# Fitting a minibinder to a phosphate-binding protein

A helical surface rich in alanine poses a chemical problem: its methyl groups offer a partner little to grip, while the polar and charged side chains around them are costly to remove from water. The site considered here, on the phosphate ABC transporter substrate-binding protein of Pseudoalteromonas xiamenensis, is such a surface.

Target sequence: MLLSMSPAVSAEVAVIVHPSNNVALDKAEIERIFLGKSKAFSSGETAIPTNLAAGAATRSEFEDKVLGRTSAQVNAYWAKLVFTGKGTKPKELDSDGQVTEFVAGNVGAIAYVAASSVTGNVKVVATF

Starting 64-residue minibinder: DEEDPPDFRFTVREARIALAMARYQLRNGDLSDRERRSLKATIPYLARQYERALRRAAAGEEDQ

Predicted starting complex, target first:
């Protein structure tokens, strides 16, 4: 039974990059970037992952659908990496609008927003 | 899940410090309501990681 055209997809998350960024990304590569396991796109360009603030619904949805983790697990993971000196938390922004503007202005940025929040000045590389 | 992947596991020291830092932030941080709720949800998870780390150390398992 195919459910692909359900009207209930209003909670989709779009992963966005700068419009000049031509890389193709799958879920695993997006996960590696957002967990700090990959520092660059396949092009060699430095990847700058950007999060919404902790507790945002779209952030929790991204963590579940893309990272396969609860927000608590992801929060704890980063606390450990930061404390042990093994990573720096991604930049945090307070709204989808701030995220799209940051991505539009930074060639190496990768972030996510609610799919309904995508603007014409960013490129969607995946939806979930 | 009862077992986290290796890269999500904590030593006793890591869990103790992460838990202390989270509690401090909750008391003293400049948090939005959403951020506060997220942190309140994270603290029980960290406490469980601390308990798991203590049990591993007491059983003679690696705590590094």
């Amino acid at each position: 039974m195919l459910l692909s055209m359900s009207p209930a997809v209003s909670a989709e998350v779009a992963v966005i990059v700068h419009p000049s960024n031509n890389v193709a990304l799958d879920k695993a590569e997006i996960e590696r970037i957002f967990l700090g396991k990959s520092k660059a796109f396949s092009s060699g360009e430095t990847a700058i992952p950007t999060n919404l603030a902790a507790g945002a619904a779209t952030r929790s949805e991204f963590e579940d659908k893309v990272l396969g983790r609860t927000s608590a697990q992801v929060n704890a993971y980063w606390a450990k990496l930061v404390f042990t000196g093994k990573g720096t938390k991604p930049k945090e922004l307070d709204s989808d609008g701030q995220v799209t503007e940051f991505v539009a202005g930074n060639v190496g940025a990768i972030a996510y927003v609610a799919a309904s929040s995508v603007t014409g000045n960013v490129k969607v590389v995946a939806t979930f | 899940d009862e077992e986290d992947p290796p890269d999500f596991r904590f030593t006793v020291r890591e869990a103790r410090i992460a838990l202390a830092m989270a509690r401090y932030q909750l008391r003293n941080g400049d948090l939005s309501d959403r951020e506060r709720r997220s942190l309140k949800a994270t603290i029980p998870y960290l406490a469980r990681q601390y308990e798991r780390a203590l049990r591993r150390a007491a059983a003679g398992e690696e705590d590094q």

Every effect reported rests on an assessment of a predicted interface, so structures and outcomes alike are computed, not measured.

The binder sets an N-terminal loop and two helices against the target's helical stretch from Ser71 to Thr84 and the neighboring loops. Each step makes a mutation in the baseline, meaning the best design so far, and only improvements are carried forward.

## 1. P6Y

When introduced into this binder, P6Y is predicted to impair binding. Pro6, in the binder's loop, only grazes target Lys80, and tyrosine finds no lasting partner. With so little contact at stake, the cost may come from losing proline's restraint on the backbone.

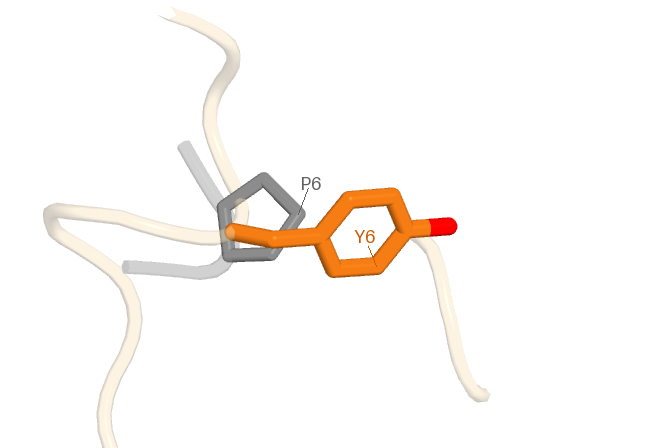
Close-up of P6Y, with the old side chain gray and the new one orange; target residues, blue in other views, are too distant to appear. The close-ups each come from a single predicted structure, whose polar contacts are dashed; the discussion ignores those that don't recur across predictions.

## 2. S38D

Against the baseline, the S38D variant loses on predicted affinity. Ser38, on binder helix 2, rests against target Ala54 and hydrogen-bonds to target Asn75, whereas aspartate makes only glancing contact with either. A carboxylate is costly to desolvate and probably gains too little here in return.

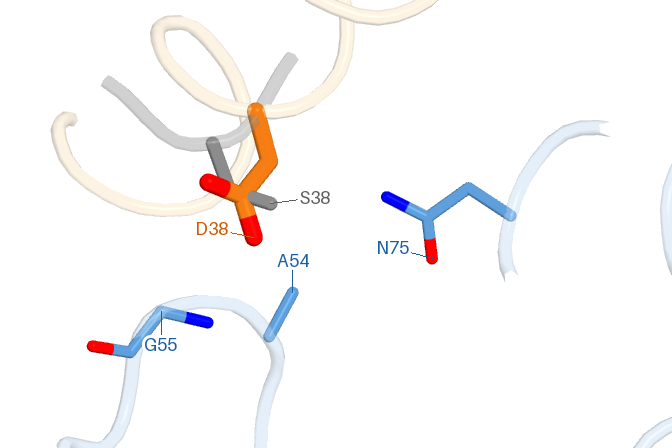
S38D beside target Ala54, Gly55 and Asn75.

## 3. F10I

The F10I mutant is expected to bind far less avidly than the baseline. The binder's loop residue Phe10 lies against target Ala76 and Lys80. With isoleucine the complex cannot be modelled reliably, so the new contacts are unknown. A shorter, branched side chain may fail to cover the surface that the flat ring spans.

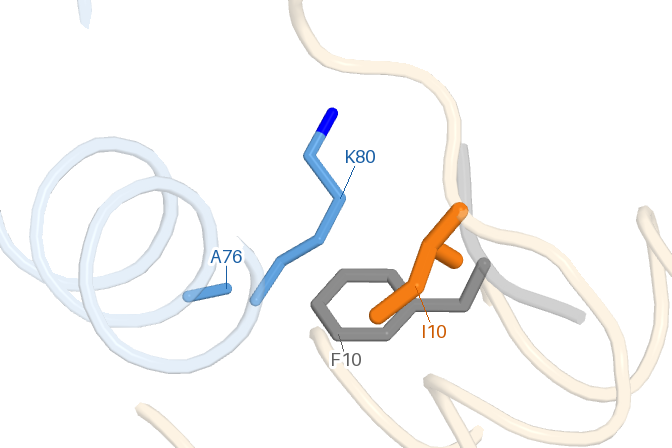
F10I with target Ala76 and Lys80.

## 4. A41W

Introducing A41W weakens modelled binding. Ala41, on binder helix 2, lies just within reach of target Ala72, and the much larger tryptophan makes the same marginal contact. The added bulk brings no new packing, but the contacts do not explain the loss.

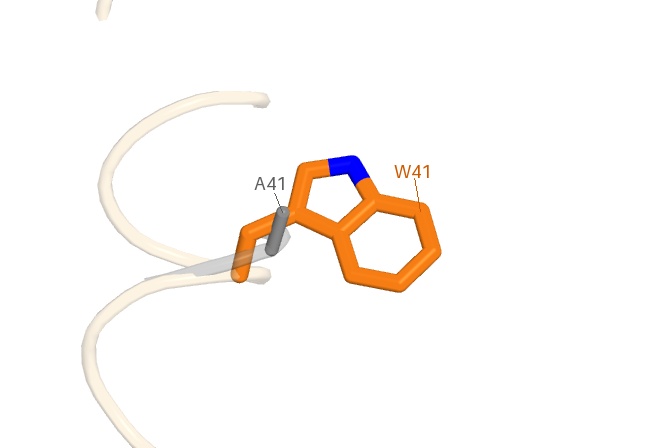
A41W, with no target residue near enough to show.

## 5. Y45W

The Y45W variant loses heavily to the baseline on computed affinity. Tyr45, on binder helix 2, covers target Ala72, Gln73 and Ala76. No dependable bound arrangement emerges for tryptophan. Both residues are aromatic, which suggests that the size of the ring or its hydroxyl matters here.

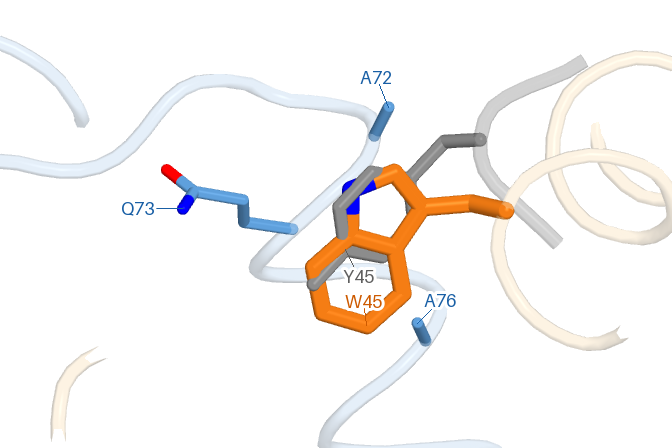
Y45W alongside target Ala72, Gln73 and Ala76.

## 6. F10P

The F10P mutant is predicted to bind much less avidly than the baseline. Proline gives up the packing of Phe10 on target Ala76 and scarcely reaches target Lys80. Binder Arg9 also loses its backbone hydrogen bond to that lysine, and a new salt bridge from binder Asp7 to target Arg69 does not compensate. Together with F10I, this suggests that the phenyl ring anchors the loop.

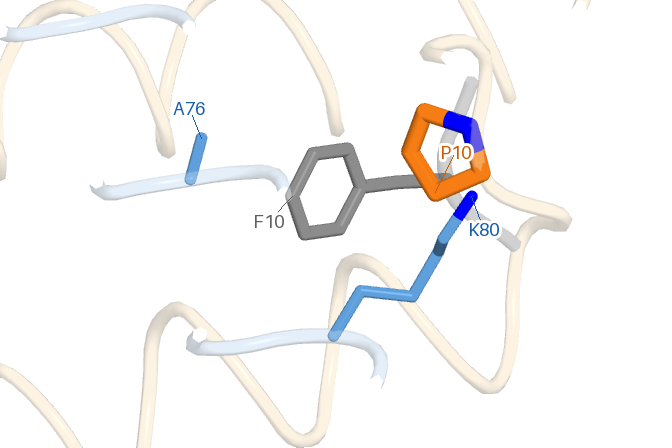
F10P near target Ala76 and Lys80.

## 7. A18L

In this binder, A18L greatly improves predicted binding. Ala18, on binder helix 1, has no persistent contact with the target, but leucine reaches target Ala79, Lys80 and Phe83. A methyl group, the hydrocarbon stem of a lysine and a phenyl ring can together form a nonpolar patch, and leucine probably fills the space over it. A18L enters the baseline.

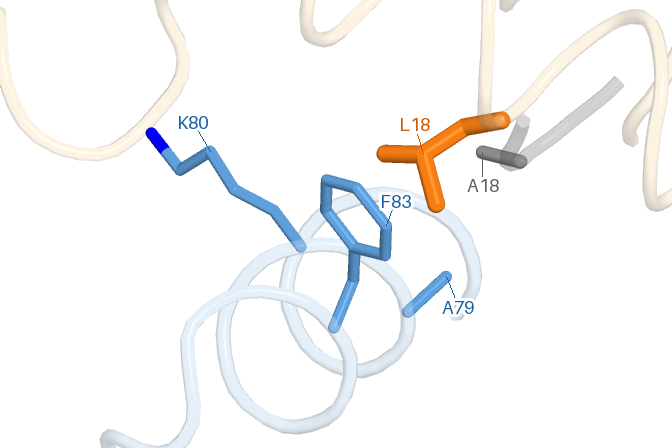
A18L with target Ala79, Lys80 and Phe83.

## 8. R37A

Against the new baseline, the R37A variant roughly ties on predicted affinity. Neither arginine nor alanine at this position on binder helix 2 engages the target steadily, so the long cationic side chain appears dispensable for the interface. The mutation is not retained.

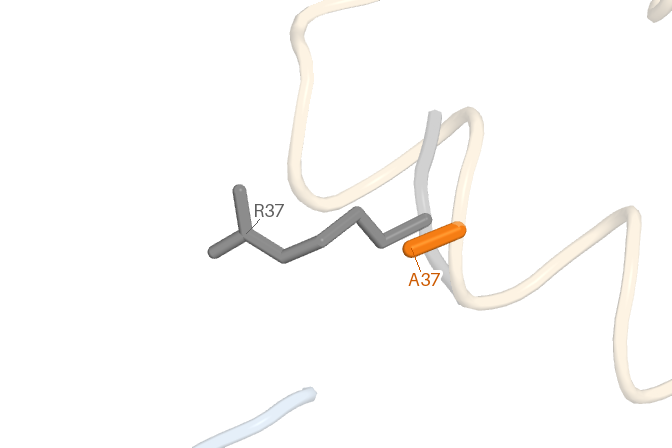
R37A, with no target residue close enough to draw.

## 9. S38F

The S38F mutant is expected to bind far less avidly than the baseline. Phenylalanine trades the hydrogen bond between binder Ser38 and target Asn75 for packing against target Ala54, Ser71 and Asn75. Broader contact need not mean a better fit: a rigid ring may sit awkwardly between the target's loop and helix.

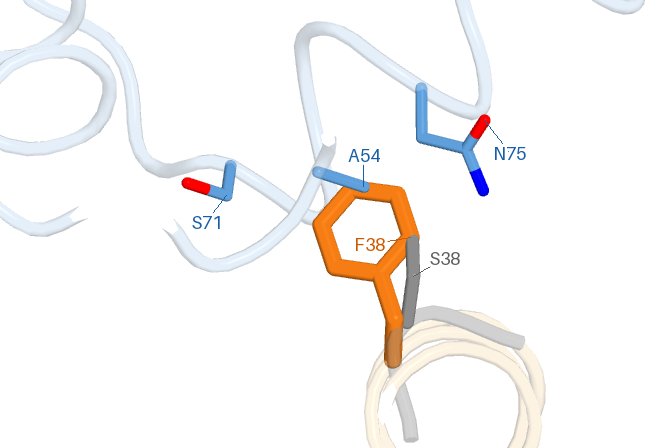
S38F beside target Ala54, Ser71 and Asn75.

## 10. R34G

When introduced into the baseline, R34G improves computed binding. Arg34, on binder helix 2, leans on target Ala54, while glycine only brushes target Ala54 and Gly55. No new interaction accounts for the gain. Removing a long, charged side chain may ease crowding against this target loop. R34G is carried forward with A18L.

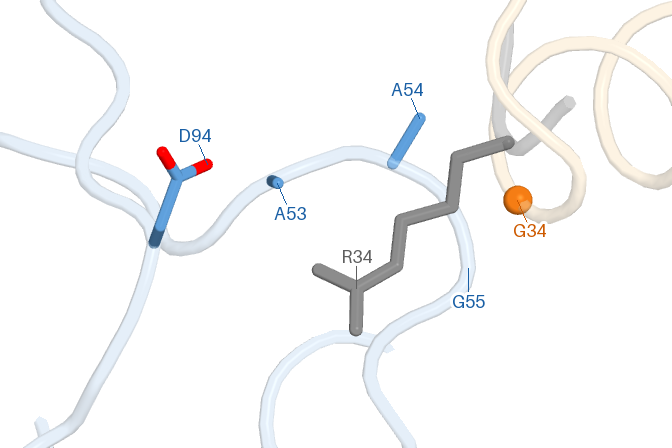
R34G with target Ala53, Ala54, Gly55 and Asp94.

## 11. L46T

The L46T variant falls far behind the baseline on predicted affinity. Leu46, on binder helix 2, sits against target Ala76, which the shorter, more polar threonine hardly reaches. Binder Leu18 also loses contact with target Phe83. Leu46 may therefore both cover the alanine and help hold helix 1 in position.

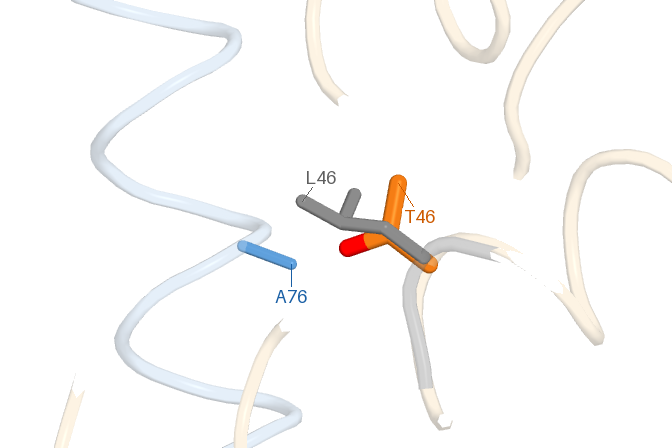
L46T next to target Ala76.

## 12. L18T

The L18T mutant is predicted to bind less avidly than the baseline. Threonine keeps leucine's contacts with target Ala79 and Phe83 but loses that with Lys80. Along binder helix 1, Met21 replaces Ile17 against target Phe83. The smaller, hydroxyl-bearing side chain probably covers the nonpolar patch less completely.

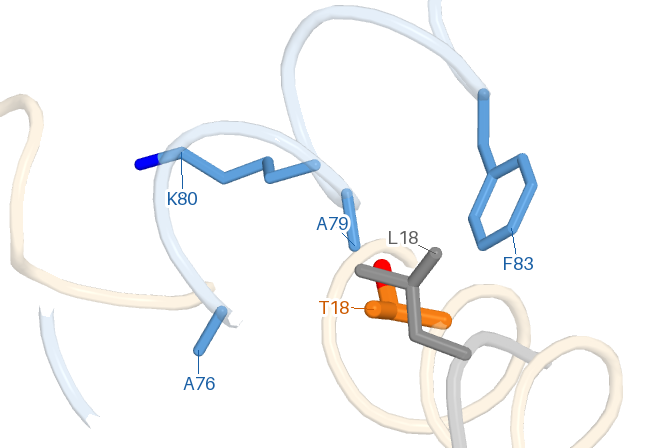
L18T among target Ala76, Ala79, Lys80 and Phe83.

## 13. Y45W

Introduced into the binder that now carries A18L + R34G, Y45W severely impairs predicted binding. Tryptophan meets target Ala72, Gln73 and Ala76, just as tyrosine does. Elsewhere, binder Thr42 gains contact with target Ala72, and binder Phe8 parts from target Leu35. The larger ring may shift how the binder sits, although these small changes do not fully explain so large a loss.

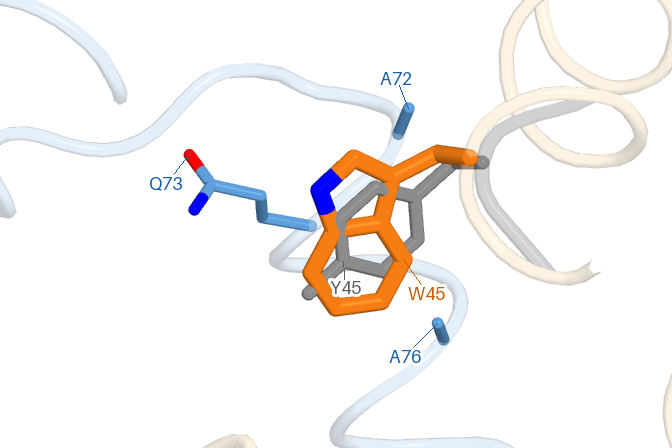
Y45W with target Ala72, Gln73 and Ala76.

## 14. F8D

Against the baseline, the F8D variant is about level on computed affinity. Phe8, in the binder's loop, contacts target Leu35, Arg69, Gln73 and Tyr77. Aspartate instead forms a salt bridge with Arg69, as does binder Asp7, which stops packing against target Lys37. Charge pairing appears to offset the lost aromatic contact. The baseline keeps Phe8.

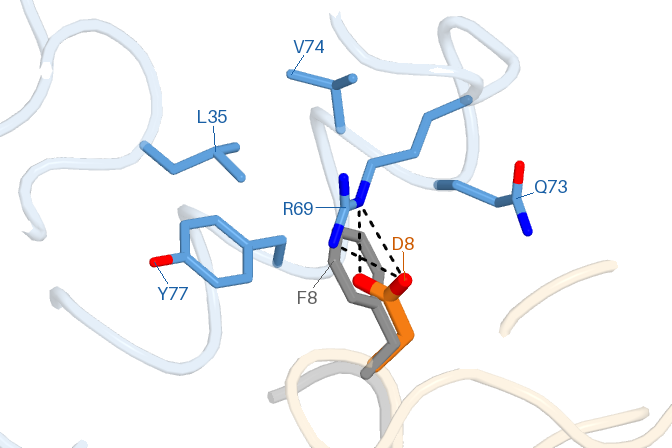
F8D amid target Leu35, Arg69, Gln73, Val74 and Tyr77.

## 15. S38L

The S38L mutant is expected to bind more avidly than the baseline. Leucine gives up serine's hydrogen bond to target Asn75 and packs against target Ser71 and Asn75, so that bond is not essential in the model. An aliphatic side chain plausibly fits the carbon portions of these polar residues without aspartate's charge or phenylalanine's rigid bulk. S38L joins the baseline.

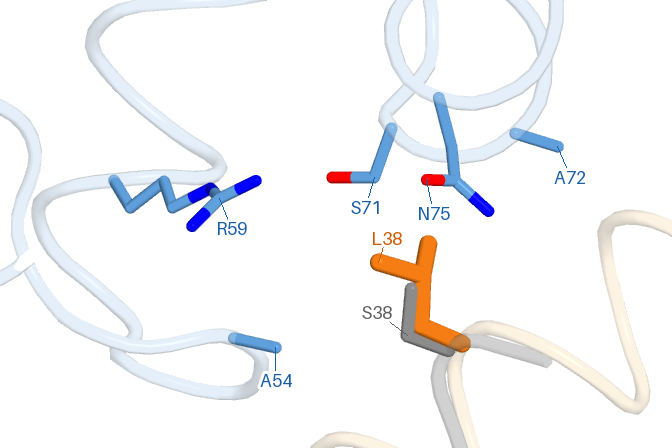
S38L with target Ala54, Arg59, Ser71, Ala72 and Asn75.

## 16. L18W

Placing L18W in this binder sharply reduces modelled binding. Tryptophan retains leucine's contacts with target Ala79 and Phe83 but not Lys80. Binder Glu14 gains a salt bridge to that lysine, yet binder Asp7 loses its backbone hydrogen bond to it, and binder Leu46 no longer packs against target Ala76. The indole may be too large, disturbing both the binder's loop and helix 2.

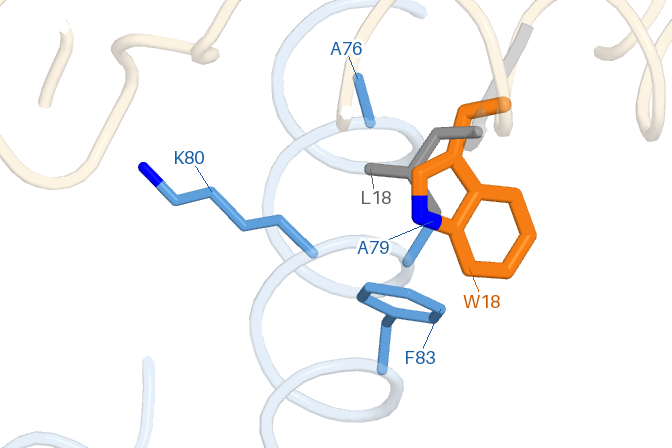
L18W beside target Ala76, Ala79, Lys80 and Phe83.

## 17. L38F

Against the baseline, the L38F variant loses by a wide margin on predicted affinity. Phenylalanine keeps the contacts of binder Leu38 with target Ser71 and Asn75 and adds target Ala54 and Arg59. As with S38F, the ring touches more of the target yet fares much worse, which points to a mismatch in shape.

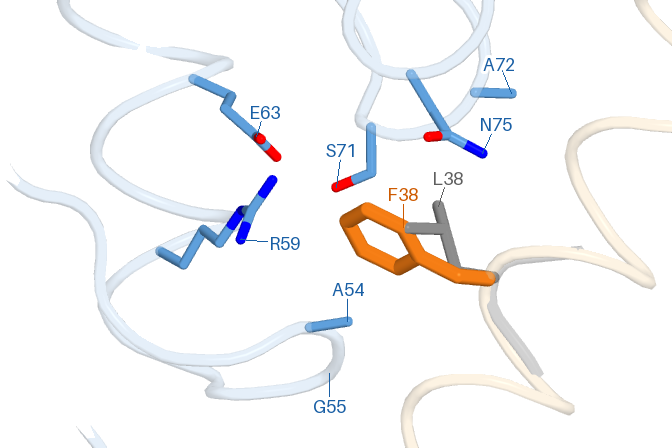
L38F with nearby target residues, including Ala54, Arg59, Ser71 and Asn75.

## The resulting design and the target's preferences

The best design is A18L + R34G + S38L, which is predicted to bind far better than the starting binder and has a confidently modelled interface.

Final sequence: DEEDPPDFRFTVREARILLAMARYQLRNGDLSDGERRLLKATIPYLARQYERALRRAAAGEEDQ

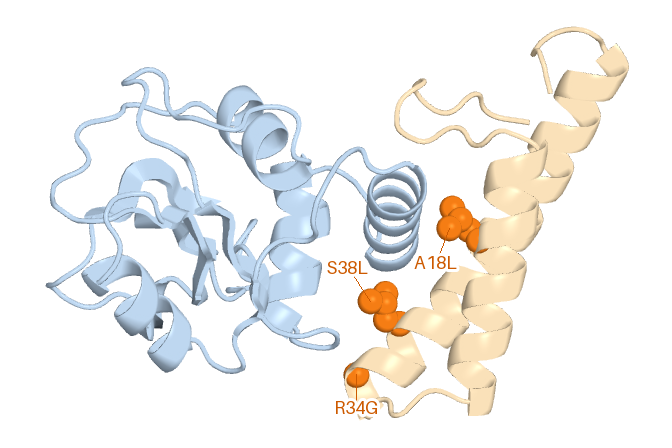
The whole final complex, with the target pale blue, the binder pale orange and the side chains that differ from the start as orange spheres.

The predictions favor closely sized, largely nonpolar side chains along the target's helical face. Binder Phe10, Tyr45 and Leu46 converge on target Ala76, and every replacement tried for them is very costly. Leucine is the best residue tried at binder position 18, over target Ala79, Lys80 and Phe83, and at position 38, against target Ser71 and Asn75.

Polar contacts surround this core, although no step tests them directly: binder Asp7 and Arg9 make backbone hydrogen bonds to target Lys80, Asp7 pairs with target Lys37, and binder Thr42 hydrogen-bonds to target Asn75. Elsewhere in the binder, position 8 accepts either phenylalanine or a salt-bridging aspartate, position 37 tolerates alanine, and position 34 does better with glycine than arginine.

The predictions argue against tryptophan at binder positions 18, 41 and 45, phenylalanine or aspartate at 38, threonine at 18 or 46, and tyrosine in place of Pro6. Overall, they favor keeping the aromatic rings at 10 and 45 and placing medium-sized aliphatic side chains at 18, 38 and 46.